# Changing a nanobody round by round against a cupin domain protein

The target was an (S)-ureidoglycine aminohydrolase cupin domain-containing protein from Pseudomonadota.

Target sequence: MKHDQSRLVRIDPGPLKHPVPGKPRRPISGDAAFRTETAFEGLAGKAEAGVWESTAGSFQANTTGYVEFGHIVEGAARLVDPDGTVHELVPGSSFVMPEGYTGRWEVDQFVKKIYFISRQG

Starting nanobody, numbered sequentially along the chain: EVKLVESGGGLVQPGGSLRLSCAASGRISSVDITGWYRQTPGKQRDLVAGIFSDGSTYYGDSVKGRFTISRDNTKNTVYLQMNSLKPEDTAVYYCAAIFYPGEGYISAAYWGQGTQVTVSS

Predicted starting complex, target first:
Amino acid sequence: MKHDQSRLVRIDPGPLKHPVPGKPRRPISGDAAFRTETAFEGLAGKAEAGVWESTAGSFQANTTGYVEFGHIVEGAARLVDPDGTVHELVPGSSFVMPEGYTGRWEVDQFVKKIYFISRQG
Amino acid sequence: EVKLVESGGGLVQPGGSLRLSCAASGRISSVDITGWYRQTPGKQRDLVAGIFSDGSTYYGDSVKGRFTISRDNTKNTVYLQMNSLKPEDTAVYYCAAIFYPGEGYISAAYWGQGTQVTVSS
């Protein structure tokens, strides 16, 4: 086994191989369906990276307890801040949701991102 | 770690019912979602149902109205009541425990070994 040596973990944003389907915890409208493939977990579960996709819908974004870096690789979405500011996200867009961010996602058709999460300990 | 043991699968006629159980043990206090997934050979796992730690539930589109997920916290067991079964429901059913990272994703950390459900026409 090669698990005992230090190695780079690559995140491949192509077709997902073993995705876990899910649904928004706090939907707003539509019928969004999620698929997530974790590529990395470290620091005793406090660090995670992977690929996430959503179909059309709107749902809350709530990062209580963690910080998220995200980078859009396919599709499009909006993140809307509590004050109503709209952030258009397209392939190549990068963003950070700080701990405690409470906005919303709006997905018209489809969006795919790579992400890294750091959880409070 | 979390250990999951599924039971309750079997052979049933169309229109019949089965109740699956998923007994959890180990480090279960951090599990936010317990879910049921199913898989037929050559396909990716399909979402059946999930239950969040706060008791809210969600379902895959093909089973809404026929299947009910529930939890008994005193036994650390999640149930899937499957009614009005159809041949298309034939699959291996897996239980999964997912640690909560926040809104909008995330992959299962632990899986059971699966239980076969066969609906014969």
């Amino acid at each position: 086994m090669k698990h005992d040596q230090s190695r780079l973990v690559r995140i491949d944003p192509g077709p997902l191989k073993h995705p876990v389907p899910g649904k928004p915890r706090r939907p707003i409208s539509g019928d969004a369906a999620f698929r997530t493939e974790t590529a990395f977990e470290g620091l005793a579960g406090k660090a995670e990276a992977g690929v996430w996709e959503s179909t059309a819908g709107s749902f809350q974004a709530n990062t209580t307890g963690y910080v998220e870096f995200g980078h859009i690789v396919e599709g499009a979405a909006r993140l809307v801040d509590p004050d109503g500011t709209v952030h258009e996200l397209v392939p190549g867009s990068s963003f950070v949701m700080p701990e405690g961010y409470t906005g919303r996602w709006e997905v018209d058709q489809f969006v795919k991102k790579i992400y890294f999460i750091s959880r409070q300990g | 770690e979390v250990k999951l043991v599924e039971s309750g699968g079997g052979l049933v006629q169309p229109g019949g019912s089965l109740r699956l159980s998923c007994a959890a043990s180990g480090r279960i206090s951090s599990v936010d979602i317990t879910g049921w997934y199913r898989q037929t050979p050559g396909k990716q796992r399909d979402l059946v149902a999930g239950i969040f730690s706060d008791g809210s539930t969600y379902y895959g589109d093909s089973v809404k109205g026929r299947f009910t997920i529930s939890r008994d916290n005193t036994k650390n067991t999640v149930y899937l009541q499957m009614n009005s079964l159809k041949p298309e429901d034939t699959a291996v059913y897996y239980c999964a425990a997912i640690f909560y990272p926040g809104e909008g994703y995330i992959s299962a950390a632990y899986w059971g070994q699966g239980t076969q459900v066969t609906v014969s026409s």

All structures and binding changes were computed, not measured, with outcomes reflecting how a structure prediction model rated each interface.

## Round 1: I33L

The nanobody's I33, in CDR1, had no consistent contact with the target and was changed to its isomer, leucine. The result was a predicted loss, and the variant could not be placed reliably on the target. The contacts did not explain why, and the starting design remained the current lead.

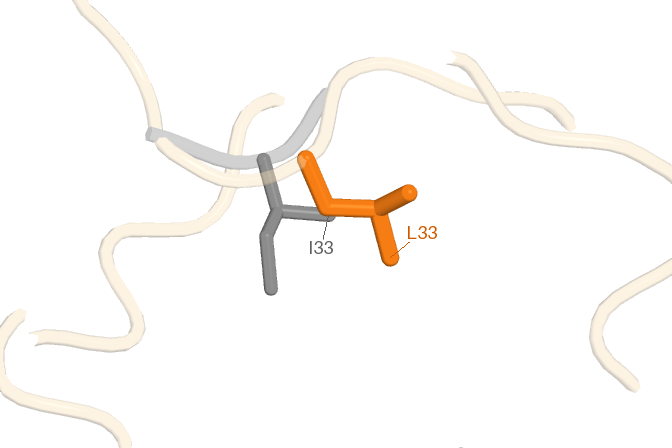
I33L, with the old side chain gray and the new one orange; target residues, blue in other close-ups, are too distant to appear. Only one of the repeated predictions is pictured each time, with dashes for its possible hydrogen bonds; a bond that most other predictions lack is treated as absent in the text.

## Round 2: P101W and S107P

In CDR3, P101, which grazed the target's Y66, I117 and R119, became tryptophan. S107, which brushed the target's T38 and E48, became proline. Together they brought a predicted loss and an uncertain binding position. Removing one proline and adding another may have reshaped the loop, or tryptophan may have been too bulky.

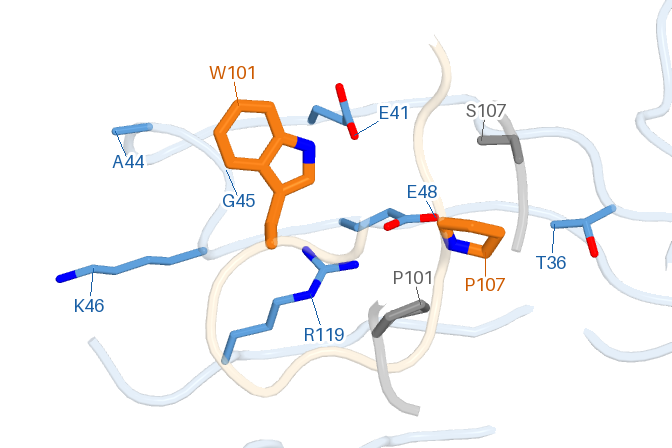
P101W and S107P laid onto the earlier design's pose, near target residues including T36, E48 and R119.

## Round 3: F52E and Y105L

CDR2's F52, which rested against the target's R25, became glutamate. CDR3's Y105, which lay against the target's W52, E68 and I117 and hydrogen-bonded to E68, became leucine. A large predicted loss followed, with no dependable model of the complex. Giving up aromatic contacts probably hurt, though the two changes could not be judged separately.

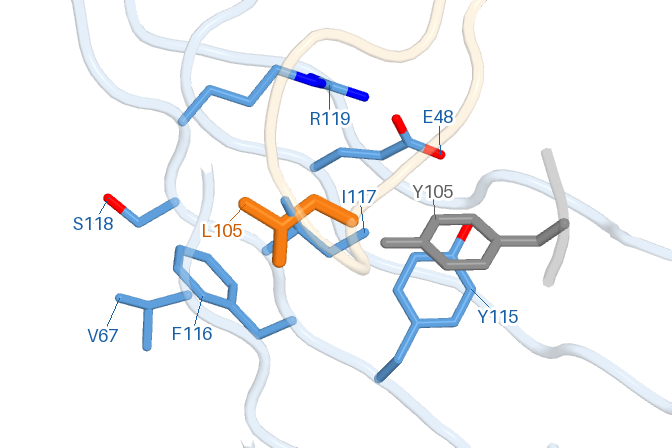
Y105L laid onto the earlier design's pose, with target residues including E48, Y115 and I117.

## Round 4: E103D and I106L

CDR3's E103 touched the target's R25, R26, Q60 and N62, holding R26 by a salt bridge and a hydrogen bond to its backbone. It became aspartate, while I106, which skimmed the target's V20, T36, E48 and Y115, became leucine. The pair gave a predicted loss and no clear placement. Aspartate keeps the charge but is one carbon shorter, so reach may have mattered, although leucine could also have contributed.

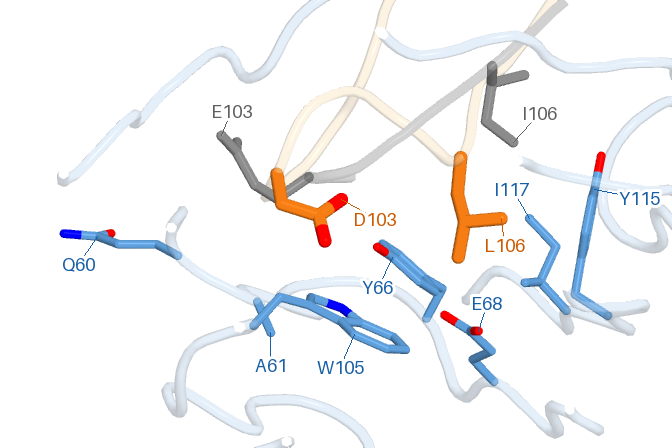
E103D and I106L, with target residues including Q60, Y66, E68 and Y115.

## Round 5: Y100G and I106D

Glycine replaced CDR3's Y100, which leaned on the target's R25, and aspartate replaced the lightly engaged I106. The predicted loss was large, and the nanobody found no convincing position. Glycine may have loosened the loop, while aspartate may have been repelled by the target's nearby E48.

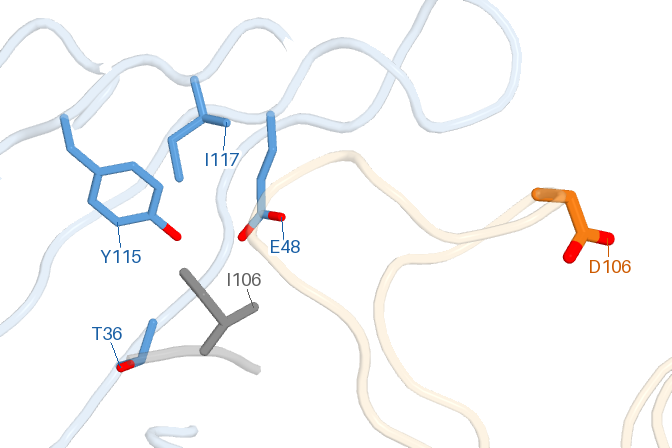
I106D laid onto the earlier design's pose, beside the target's T36, E48, Y115 and I117.

## Round 6: P101F

The nanobody's P101, in only faint contact with the target's Y66, I117 and R119, became phenylalanine. This produced a predicted gain, and the variant became the current lead.

F101 sat firmly against all three residues, probably because a flat, nonpolar ring suited a patch made of tyrosine, isoleucine and the long stem of an arginine. The whole nanobody also shifted. Its D46 gained a hydrogen bond to the target's H18 and its F52 met the target's P21 and G22, while framework Y37 let go of the target's V20 and P21.

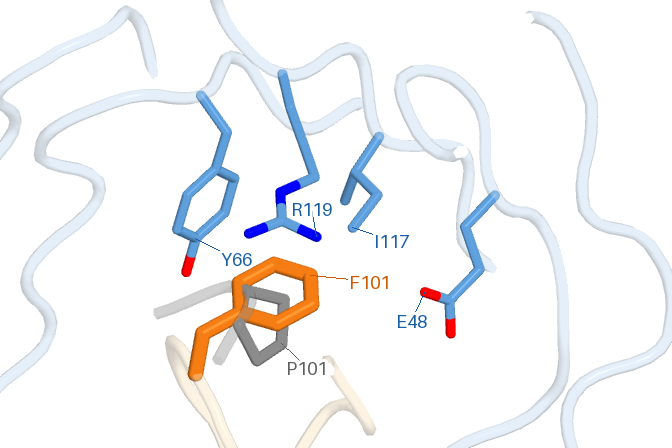
P101F among the target's E48, Y66, I117 and R119.

## Round 7: Y105V

In the current lead, Y105 nestled against the target's Y66, E68, Y115 and I117 and hydrogen-bonded to E68 and K113. Changing it to valine led to a predicted loss. V105 kept only the contact with Y115, apparently because it was too short to span the site and had no hydroxyl for the charged partners.

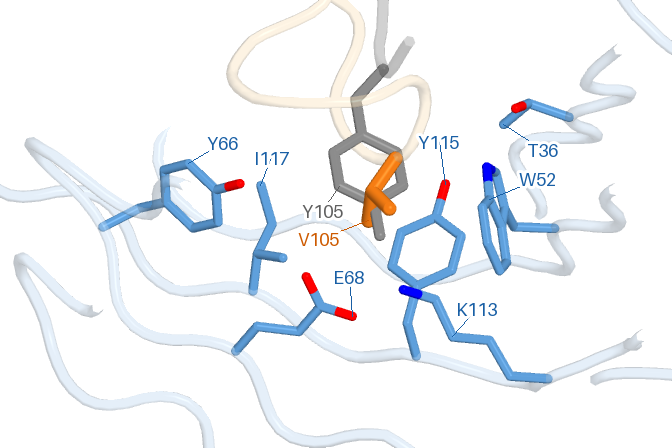
Y105V, with target residues including Y66, E68, K113 and Y115.

## Round 8: F101V

Valine took the place of the nanobody's F101, which covered the target's Y66, I117 and R119. That came out as a predicted loss. V101 touched the same three residues, but the nanobody shifted, recovering its earlier Y37 contacts and giving up those D46 and F52 had gained. The larger ring may therefore have helped set the angle of the whole binder.

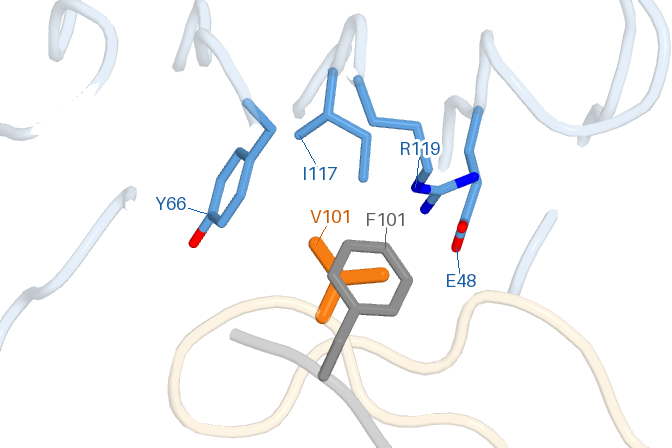
F101V beside the target's E48, Y66, I117 and R119.

## Round 9: G102Y

CDR3's G102, which just reached the target's N62 and Y66, became tyrosine. A large predicted loss resulted, leaving no trustworthy arrangement to inspect. Glycine fits tight spaces and allows unusual backbone angles, and the loop may have needed either property here.

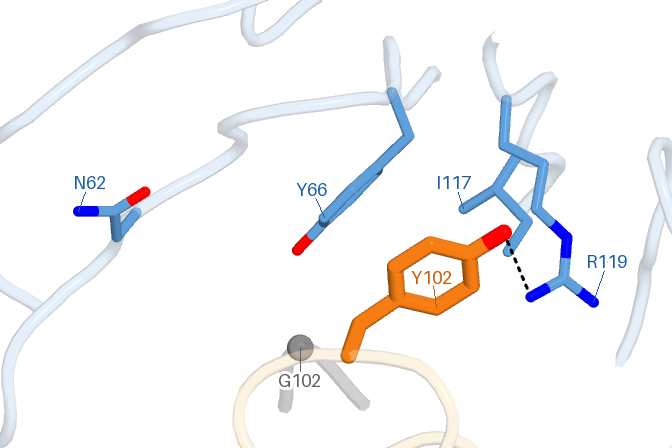
G102Y with the target's N62, Y66, I117 and R119.

## Round 10: Y100F and F101R

The current lead's Y100 touched the target's V20 and G22, hydrogen-bonded to the backbone of P21, and bonded to R25 through its own backbone. It became phenylalanine, while F101, on the target's Y66, I117 and R119, became arginine. The outcome was a predicted loss.

F100 gave up only the bond to P21. R101 lost I117 and placed a positive charge near R119, and the nanobody's E103 lost a salt bridge to the target's K113. Charge repulsion was a plausible cause, though arginine was not tested alone.

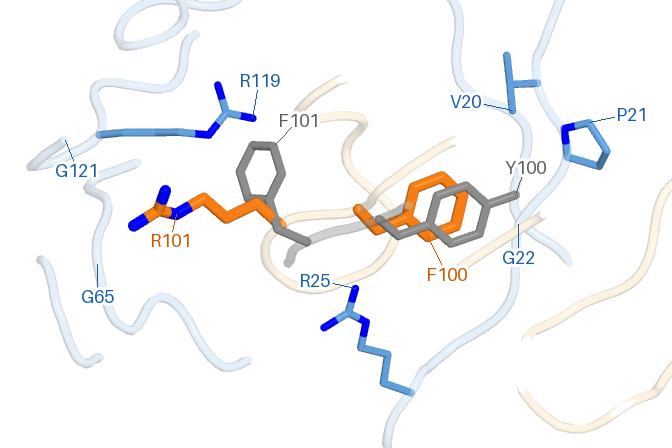
Y100F and F101R, with target residues including V20, P21, R25 and R119.

## Round 11: I33L and Y58W

CDR1's I33, which grazed the target's P21, became leucine, and CDR2's Y58, which rested on the same proline, became tryptophan. The pair delivered a large predicted gain, and both joined P101F in the current lead.

L33 and W58 both pressed against P21. In CDR3, F101 added contact with the target's E48, and E103 left the target's W52 and like-charged E68 for F34 and the backbone of R25. Proline stacks well on aromatic rings, so a snugger enclosure of P21 may have helped. I33L alone had given a predicted loss in the starting design, so either its effect depended on its surroundings or W58 outweighed it.

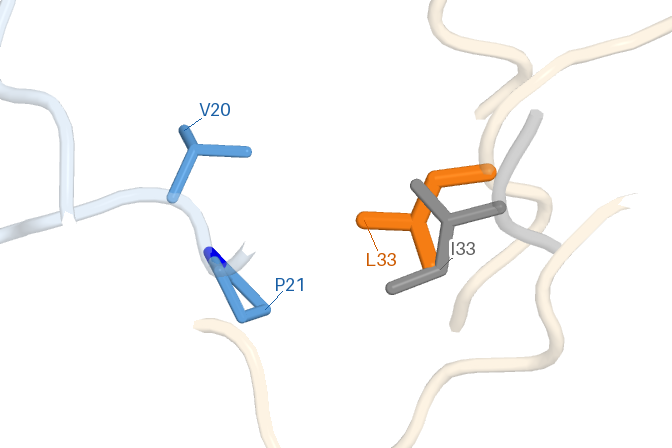
I33L next to the target's V20 and P21.

## Round 12: G104I

Isoleucine replaced CDR3's G104, whose backbone hydrogen-bonded to the target's T36. This caused a large predicted loss. I104 did reach the target's F34 and W52, but neighboring E103 lost its hold on both and on the backbone of the target's R25. The new side chain seemed to win its contacts by displacing more useful ones.

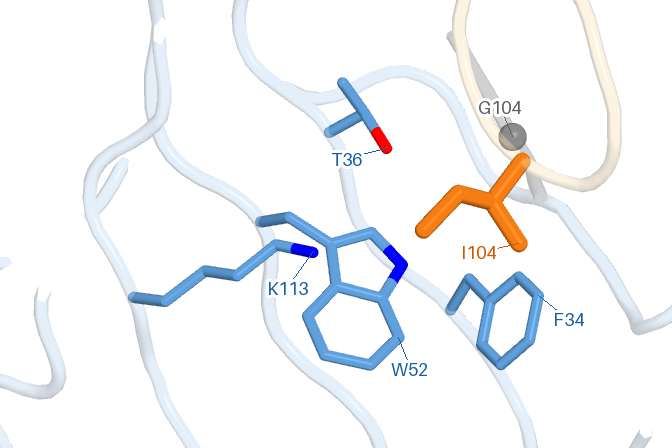
G104I among the target's F34, T36, W52 and K113.

## Round 13: Y100R

The nanobody's Y100, touching the target's G22 and hydrogen-bonded to P21 and R25, became arginine. The predicted loss was large. R100 retained only the bond to P21's backbone. The nanobody's L33 also came away from P21, and its E103 moved back near the target's E68. A flexible, charged chain was probably a poor substitute for a ring that braced the loop.

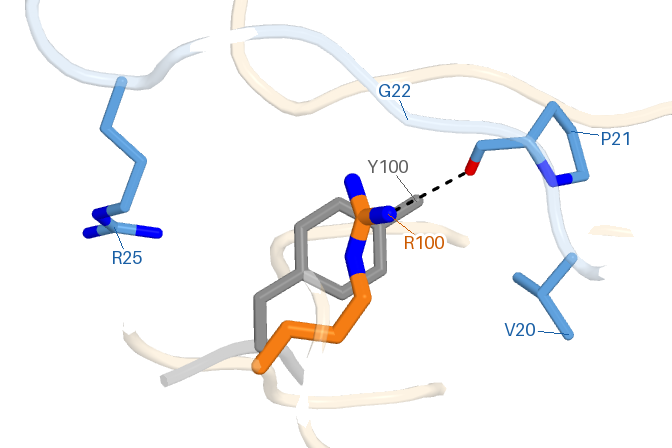
Y100R alongside the target's V20, P21, G22 and R25.

## Round 14: Y105R and S107R

Arginine replaced both CDR3's Y105, lodged among the target's W52, Y66, E68, K113, Y115 and I117, and its S107, at the edge of the target's R119. With them came a large predicted loss and no reliable binding position. Although arginine could in principle pair with E68, losing the ring and adding positive charges near K113 and R119 may have cost more.

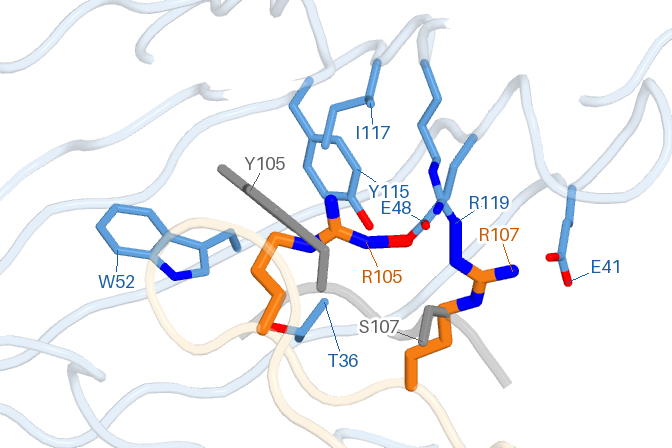
Y105R and S107R, with target residues including W52, Y115, I117 and R119.

## Round 15: V31I and Y100F

CDR1's V31, which had no lasting target contact, became isoleucine. CDR3's Y100, beside the target's P21, G22 and R25, became phenylalanine. The changes yielded a predicted gain, and both entered the current lead.

F100 kept its backbone bond to R25 and traded the P21 bond and G22 contact for contact with the target's V20, while I31 stayed off the interface. A ring without a hydroxyl may have suited the nonpolar V20, though an indirect effect of I31 was also possible. The result made F101R the likelier culprit in round 10.

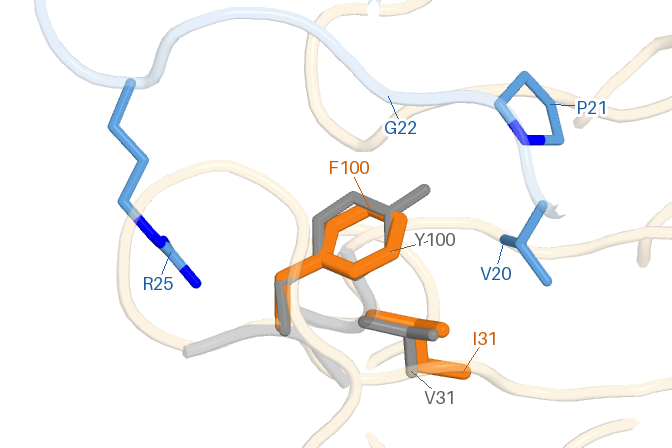
Y100F and V31I, with the target's V20, P21, G22 and R25.

## Round 16: S107K

Lysine replaced the nanobody's S107, which brushed the target's R119. Predicted binding was essentially unchanged, and the current lead kept its serine. K107 made the same glancing contact, perhaps because it could point its charge toward solvent.

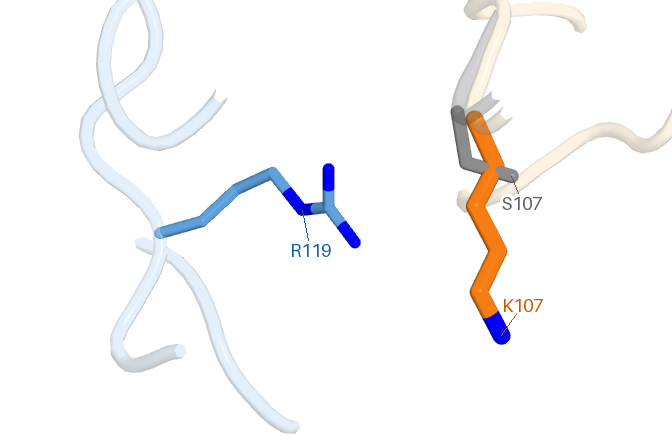
S107K near the target's R119.

## Round 17: E103S and I106L

The nanobody's E103 formed a salt bridge with the target's R26, touched F34 and F59, and hydrogen-bonded with R25 and W52. It became serine, while I106, now against the target's V20, became leucine. The variant showed a large predicted loss.

S103 engaged only W52, and L106 left V20 for faint contact with the target's T38 and E48. Losing glutamate's reach and charge probably mattered, but as in round 4, I106L could have shared the blame.

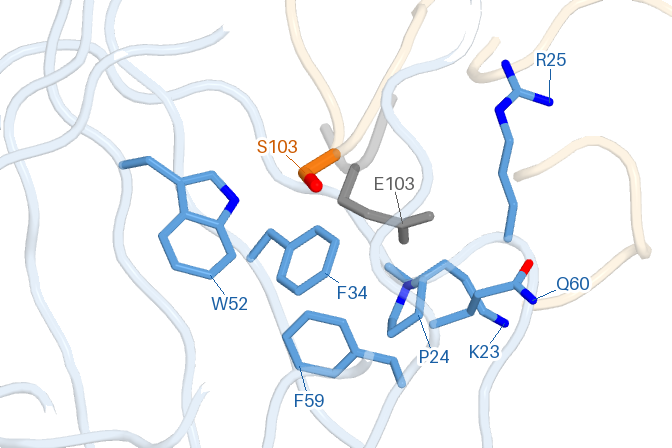
E103S, with target residues including R25, F34, W52 and F59.

## The resulting design

The best design came from round 15. It carried V31I, I33L, Y58W, Y100F and P101F, with a confidently modelled interface and a large predicted gain over the start.

Final sequence: EVKLVESGGGLVQPGGSLRLSCAASGRISSIDLTGWYRQTPGKQRDLVAGIFSDGSTWYGDSVKGRFTISRDNTKNTVYLQMNSLKPEDTAVYYCAAIFFFGEGYISAAYWGQGTQVTVSS

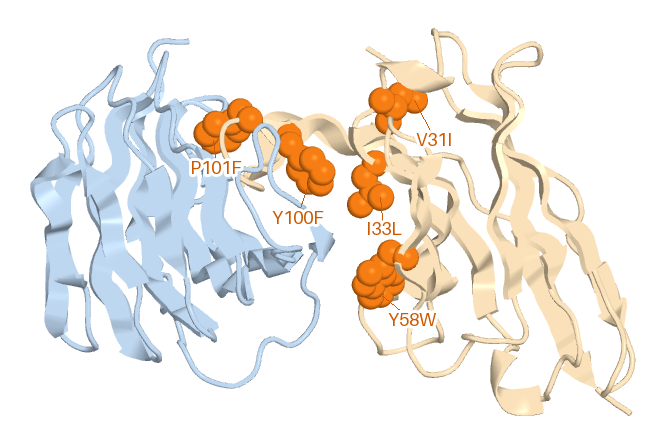
The final complex, with the target pale blue, the nanobody pale orange and the side chains that differ from the start as orange spheres.

## What this target wants from a binder

The predictions favored aromatic side chains at three CDR3 positions. These were phenylalanine at 100 beside the target's V20, phenylalanine at 101 on its Y66, I117 and R119, and tyrosine at 105, reaching its E68 and K113. Between them, the predictions favored glycines at 102 and 104. Keeping E103 for the target's R26 and I106 for its V20 was also preferred, although those two were only changed together.

Outside CDR3, the favored design surrounded the target's P21 with the nonpolar L33, L47, F52 and W58. Its acidic D32 and D54 paired with the target's R25 and K23, respectively, though neither aspartate was varied.

The predictions argued against bulk at binder positions 102 and 104, smaller side chains in place of the CDR3 rings, and arginine at 100 and probably at 101 and 105. They favored strengthening light contacts while leaving the neighboring residues room to keep their own.